# Engineering a nanobody against the DRBM domain of ribonuclease 3

An arginine, with a long aliphatic stem for packing and a charged tip for hydrogen bonding, projects from the β-sheet of our target, the double-stranded RNA-binding (DRBM) domain of *Pseudomonas putida* ribonuclease 3. A nanobody is modelled across this sheet and the neighbouring helical surface. All structures and outcomes here come from computation, not measurement.

Target sequence: DPKTRLQEFLQSRSCELPRYEVVDIQGEPHCRTFFVECEVVLLNNKSRGQGVSRRIAEQVAAASALIALGV

Starting nanobody: QLQLQESGPGLVKPSETLSLTCTVSGGSVSNSWYAWGWIRQPPGKGLEWIGHIAFGGYTKYNPSLENRVTISVDTSKNQFSLKLSSVTAADTAVYYCARGTLTVSGGARFDVRGQGTLVTVSS

Predicted structure:
Amino acid sequence: DPKTRLQEFLQSRSCELPRYEVVDIQGEPHCRTFFVECEVVLLNNKSRGQGVSRRIAEQVAAASALIALGV
Amino acid sequence: QLQLQESGPGLVKPSETLSLTCTVSGGSVSNSWYAWGWIRQPPGKGLEWIGHIAFGGYTKYNPSLENRVTISVDTSKNQFSLKLSSVTAADTAVYYCARGTLTVSGGARFDVRGQGTLVTVSS
């Protein structure tokens, strides 16, 4: 679970937890895409993820942050 | 409507560098909600993911190729590119550029693909 991995990594470095924000939702009610930004203090840019649910979009944003962090 | 078009030499000599460019129209290569990547299909075989570049310029490459691959973006030309060094006949394939979204595993799920360009590695 990339959200859990990101949280554990940041805690091991004594950093704030990641902050997630839904910044857009697109599509029809039965086929929506959620757009999430994830803010991590160790990164200069918010990571981004999208998916069919808020949870999936947050997981993708977390996975993207982990790639940027090299973990 | 987003369109992707591969360009580059169709014939490359062994040991040289394969260099391809993908021109993006109807969208922006700077759109950090997406990943921009390359896949290939060797003759008679399935599709093989080469790699992608995502937000912040971060790349992920197929481990079997990673020491020979560079993917980069030129925002001024709205293009992204592939360089594959030290090619052999095993690198002969149809090469496709693609746009996709990142997955929870850190890979990419491509949803728009170019027409493909055949690159032959031959003396």

Residues are numbered sequentially along each chain, without an antibody scheme. In the binder's CDR1, S32 hydrogen-bonds to that arginine, R48, and W33 lies on the sheet. In CDR2, F55 meets target S47 and S64, and Y58 meets target A68. In CDR3, T101 rests on target Q50, and V104 on target Q59 and V60. Every mutation is made in the binder, and each mutant is compared with the template, the best design so far.

## 1. F55->I, T103->M, V104->L, G106->W

With F55->I, T103->M, V104->L and G106->W, the binder is expected to bind much less tightly. T103 and G106 originally graze the target helix around A63, while V104 sits against it. Enlarging all three may crowd the helix, but F55 also loses its ring, and the mutant has no reliable placement. No single mutation can be blamed, and the template stands.

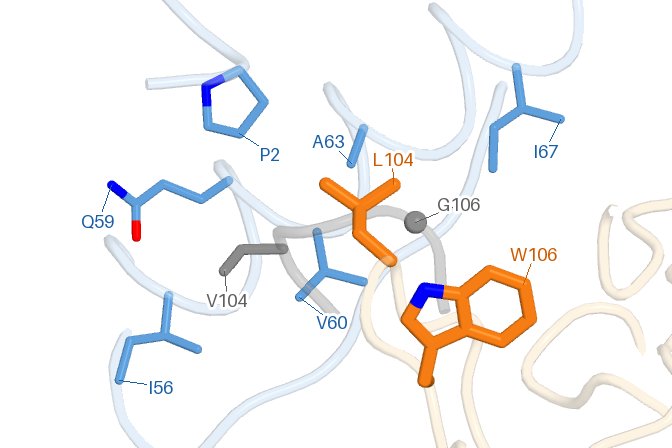
V104->L and G106->W, overlaid on the template's pose near target Q59, V60, A63 and I67, with old side chains gray, new ones orange and target residues blue. Only one of the repeated predictions is pictured each time, with dashes for its possible hydrogen bonds; the description keeps to bonds found in a majority of the models.

## 2. S32->Y

The S32->Y mutant is predicted to bind worse and is dropped. Serine's small hydroxyl side chain hydrogen-bonds to target R48. Tyrosine carries its hydroxyl much farther out, probably too far to keep that bond, although the mutant's position is uncertain.

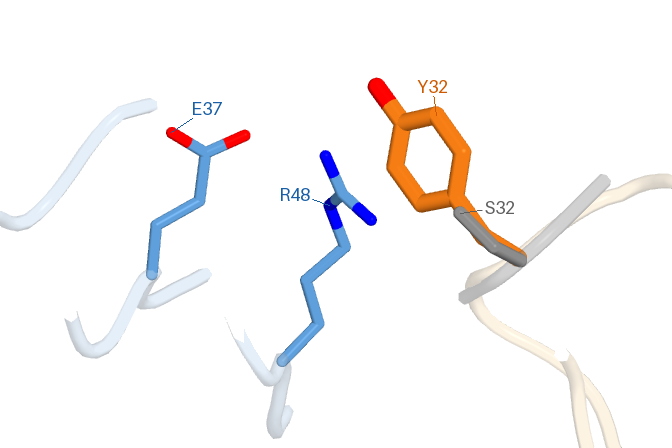
S32->Y beside target E37 and R48.

## 3. T101->I

Following T101->I, the binder is predicted to hold the target more tightly, and this mutant becomes the template. Both residues lie against target Q50. Isoleucine keeps threonine's β-branched shape but replaces the hydroxyl with an ethyl group, which plausibly covers the glutamine's methylene groups better.

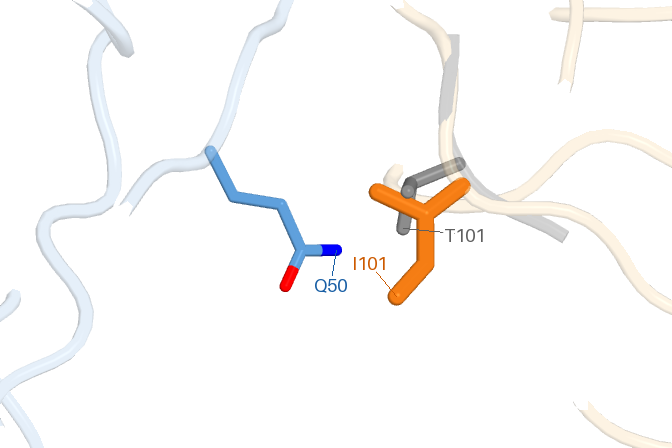
T101->I beside target Q50.

## 4. W33->E

Given W33->E, expected binding is greatly diminished, so the template stays. Tryptophan spreads over target V23, F35, V36, E37, R48 and G49, while its backbone hydrogen-bonds to target Q50. The glutamate mutant finds no dependable fit, probably because it gives up that broad ring and brings negative charge near target E37.

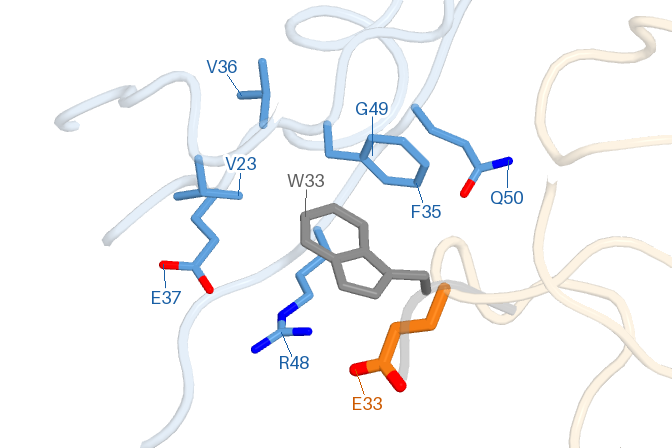
W33->E among target V23, F35, E37 and R48.

## 5. W33->Y

On this prediction, W33->Y would make binding much weaker, and it is discarded. Tyrosine is aromatic, yet the mutant cannot be placed with confidence. Its single ring presumably covers less of the sheet between target F35 and R48 than tryptophan's fused rings do.

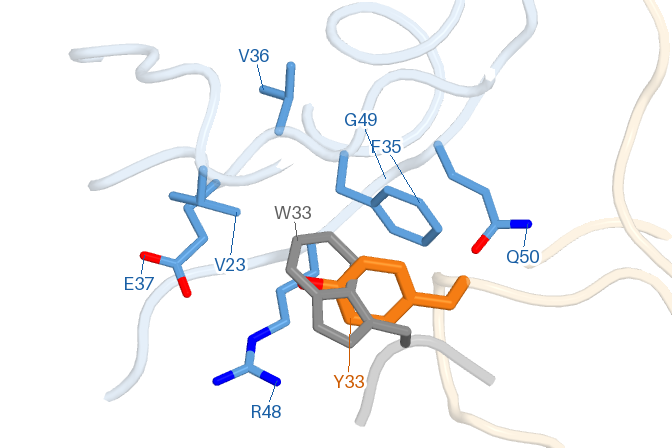
W33->Y among target V23, F35, E37 and R48.

## 6. W33->M, F55->Y, Y58->F, I101->Y

With W33->M, F55->Y, Y58->F and I101->Y, the binder is expected to bind far less tightly, and none is kept. In the template, F55 lies on target K46, S47 and S64, Y58 on target A68, and I101 on target Q50. The new contacts are unresolved. Losing W33 from the sheet is a reasonable suspect, but this mutant does not isolate it.

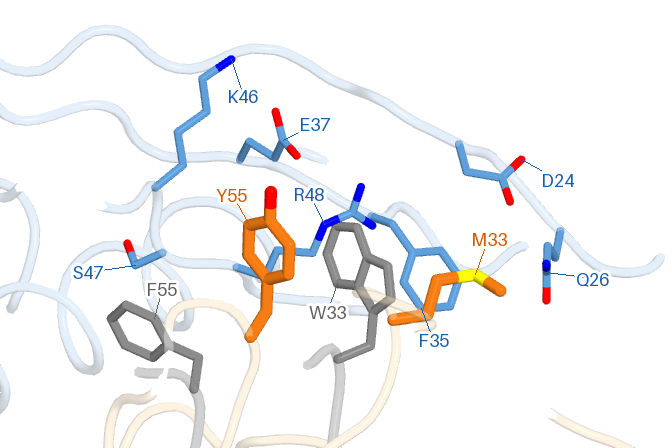
W33->M and F55->Y near target F35, E37, K46, S47 and R48.

## 7. I101->Q

The I101->Q mutant is set aside, with worse predicted binding. Isoleucine rests against target Q50, whereas glutamine only brushes it. Two glutamines could in principle hydrogen-bond, but a branched, nonpolar side chain appears to serve better here than a flexible polar one.

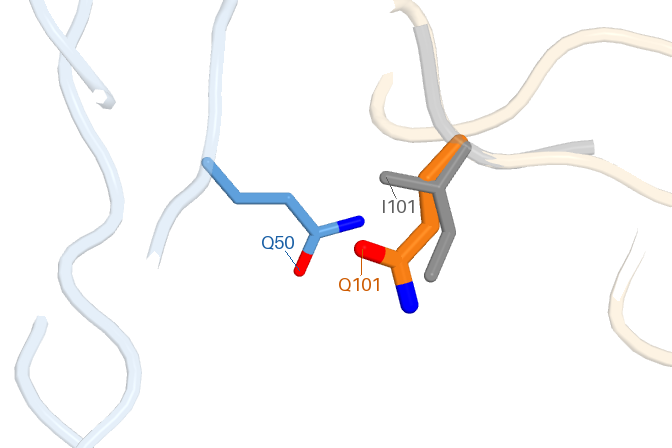
I101->Q beside target Q50.

## 8. V104->Y

Following V104->Y, the binder is predicted to bind much less tightly, and valine stays. In this template valine leans on target Q59. Tyrosine reaches target P2 and V60 as well, and binder Y58 gains contact with target I67. These added contacts do not explain the loss. The ring may be awkward to accommodate, and a larger contact area need not be a better one.

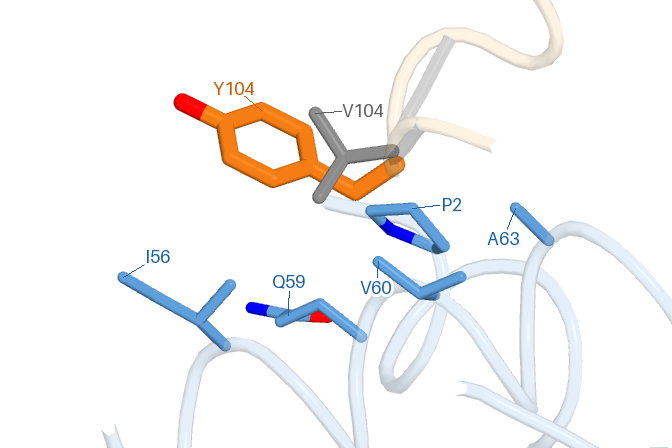
V104->Y near target P2, Q59 and V60.

## 9. Y34->P

Given Y34->P, modelled binding is sharply diminished, and the mutation is rejected. Y34 only skims target Q50, yet the mutant has no trustworthy placement. Proline restricts the backbone and removes its amide hydrogen, so it may distort the loop that presents the binder's W33.

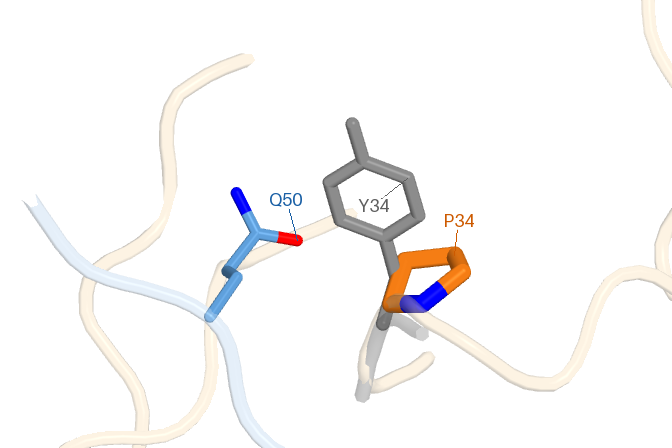
Y34->P beside target Q50.

## 10. L102->D

By this calculation, L102->D would make binding far weaker, so leucine remains. L102 lightly touches target R48, V60 and S64, while the aspartate mutant settles into no clear position. The cost of burying a carboxylate near V60 probably outweighs any attraction to the arginine.

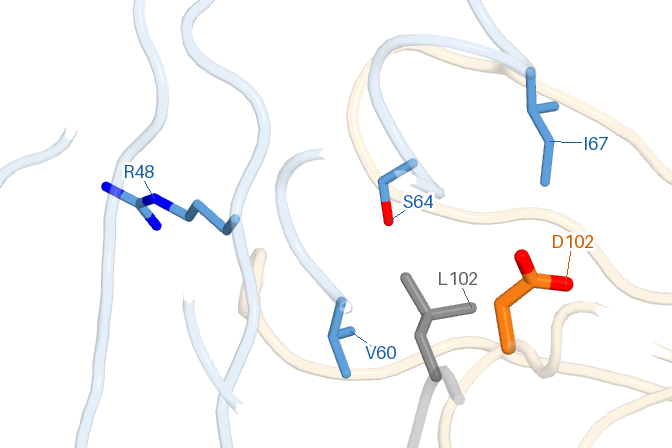
L102->D, overlaid on the template's pose near target R48, V60, S64 and I67.

## 11. A54->F, F55->N, Y58->I, A108->V

With A54->F, F55->N, Y58->I and A108->V, the binder is expected to bind more tightly, and all four enter the template. F54 grazes target S64, where alanine made no lasting contact. N55 gives up the old ring's packing on target K46, S47 and S64, and merely brushes target A68. I58 keeps the contact with target A68 and adds target I67. Position 108 stays clear of the target.

The unchanged binder residue L102 now settles against target V60 and S64. Together these shifts suggest a closer hydrophobic fit along the helix, though the credit belongs to the set.

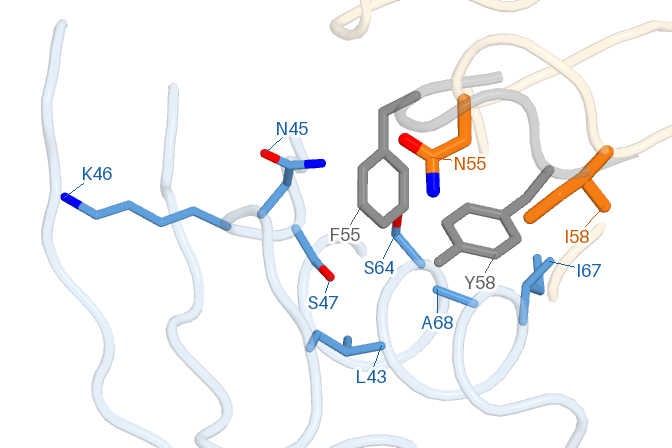
F55->N and Y58->I near target K46, S47, S64, I67 and A68.

## 12. W33->E

The W33->E mutant of the new template is predicted to bind far worse and is dropped. Tryptophan has the same sheet contacts as before, and glutamate again leaves the complex poorly defined. The added helix contacts apparently cannot compensate.

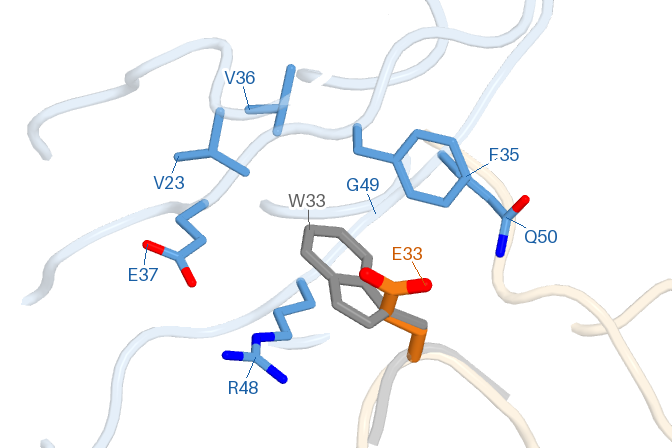
W33->E, overlaid on the template's pose among target V23, F35, E37 and R48.

## 13. G57->E

Following G57->E, the binder is predicted to bind about as tightly as the template, which is retained. Neither residue makes a lasting contact with the target. The new charge probably faces solvent, where it has little effect.

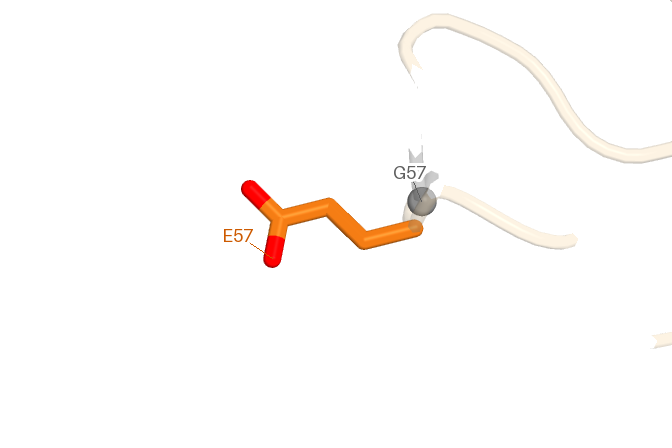
G57->E, with no target residue near enough to show.

## 14. G107->S

Given G107->S, expected binding is improved, and serine joins the template. Neither residue touches the target consistently, so contacts do not account for the gain. Serine allows fewer backbone conformations than glycine and might steady CDR3.

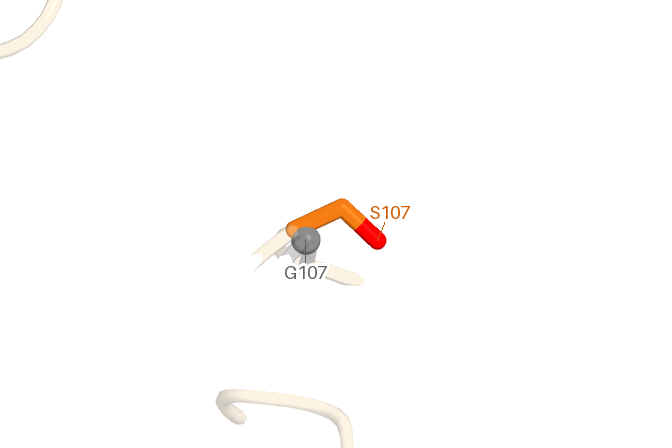
G107->S, with no target residue near enough to show.

## 15. W33->V, N55->F, L102->H, V104->L

On this prediction, W33->V, N55->F, L102->H and V104->L would make binding much weaker, and none is carried forward. In the template, W33 covers the sheet, N55 grazes target S64, L102 lies on target V60, S64 and I67, and V104 meets target P2 and Q59. The mutant cannot be reliably positioned. Shrinking residue 33 and making residue 102 more polar are plausible causes, but their effects cannot be separated from the rest.

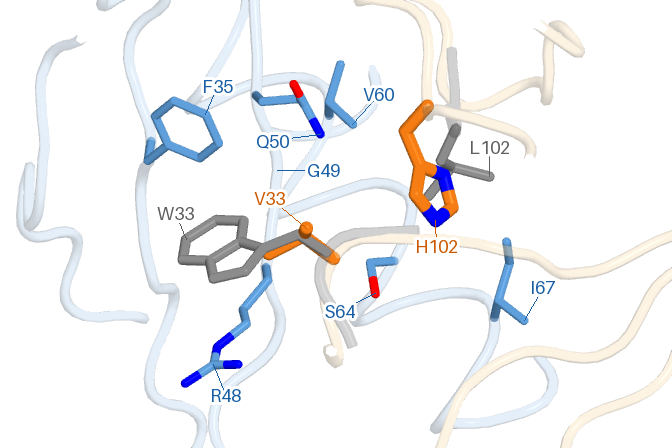
W33->V and L102->H, overlaid on the template's pose near target F35, R48, V60, S64 and I67.

## 16. L102->F

With L102->F, the binder is expected to bind far less tightly, and leucine is kept. Leucine fits against target V60, S64 and I67, whereas phenylalanine only skims V60. Binder I58 loses target I67 and binder V104 loses target P2, although binder S32 gains packing against target R48. The rigid ring seems to prop the nanobody away from the helix.

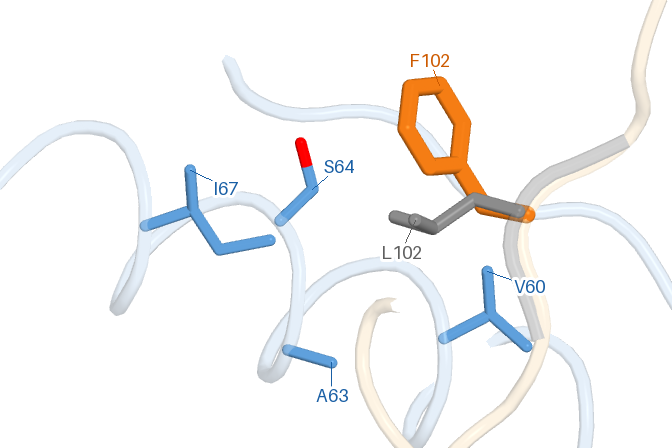
L102->F near target V60, A63, S64 and I67.

## 17. W33->F, I101->T, S107->G, R109->Y

The mutant with W33->F, I101->T, S107->G and R109->Y is predicted to bind worse and is dropped. F33 keeps most of the sheet contacts and the backbone bond to target Q50, but loses target E37. T101 still lies on target Q50, and positions 107 and 109 remain out of steady contact. Binder S32 trades its hydrogen bond to target R48 for packing, and binder I58 loses target I67. Because two favorable mutations are also reversed, the decline cannot be assigned to F33 alone.

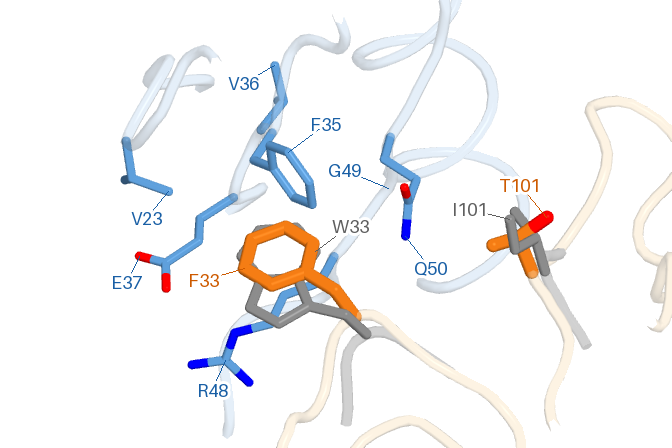
W33->F and I101->T near target F35, E37, R48 and Q50.

## 18. L102->V

Following L102->V, the binder is predicted to bind less tightly, leaving the template unchanged. Valine keeps target V60 but loses target S64 and I67, and binder V104 loses target P2. One carbon shorter than leucine, it appears to have suitable chemistry but too little reach.

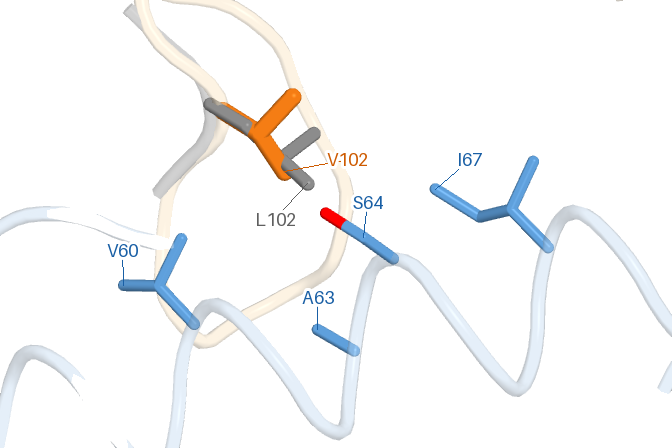
L102->V near target V60, A63, S64 and I67.

## The resulting design

The best design is mutant 14, which carries A54->F, F55->N, Y58->I, T101->I, G107->S and A108->V. It is predicted to bind far better than the starting nanobody, and its interface is modelled with confidence.

Final sequence: QLQLQESGPGLVKPSETLSLTCTVSGGSVSNSWYAWGWIRQPPGKGLEWIGHIFNGGITKYNPSLENRVTISVDTSKNQFSLKLSSVTAADTAVYYCARGILTVSGSVRFDVRGQGTLVTVSS

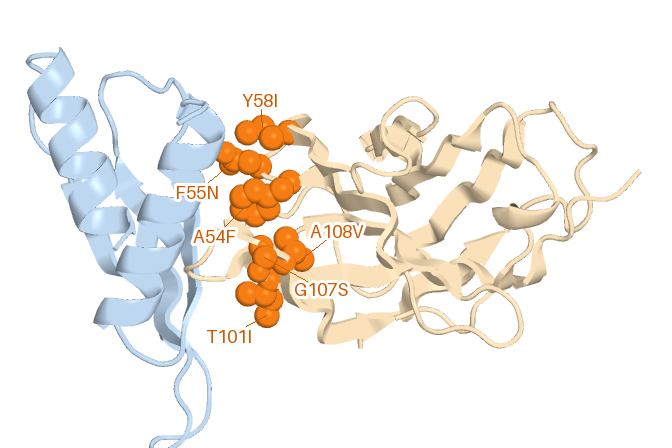
The final complex, with the target pale blue, the binder pale orange and side chains that differ from the start as orange spheres.

## What this target wants from a binder

On the sheet, the predictions favor tryptophan at binder position 33, spanning the surface around target F35 and R48, with a backbone hydrogen bond to target Q50. They favor a small hydrogen-bonding serine at 32 for target R48, and a branched, nonpolar isoleucine at 101 for target Q50.

On the helical surface, they favor hydrophobic side chains of closely matched size. Leucine at 102 spans target V60, S64 and I67, where valine seems too short, phenylalanine too bulky and aspartate too polar. A compact valine at 104 meets target P2 and Q59. Binder F54 against target S64, and binder I58 against target I67 and A68, are supported only as part of a group. Away from the contacts, serine is preferred to glycine at 107.

The predictions argue against replacing the binder's W33, putting negative charge at 33 or 102, introducing proline at 34, or placing aromatic rings at 32, 102 or 104.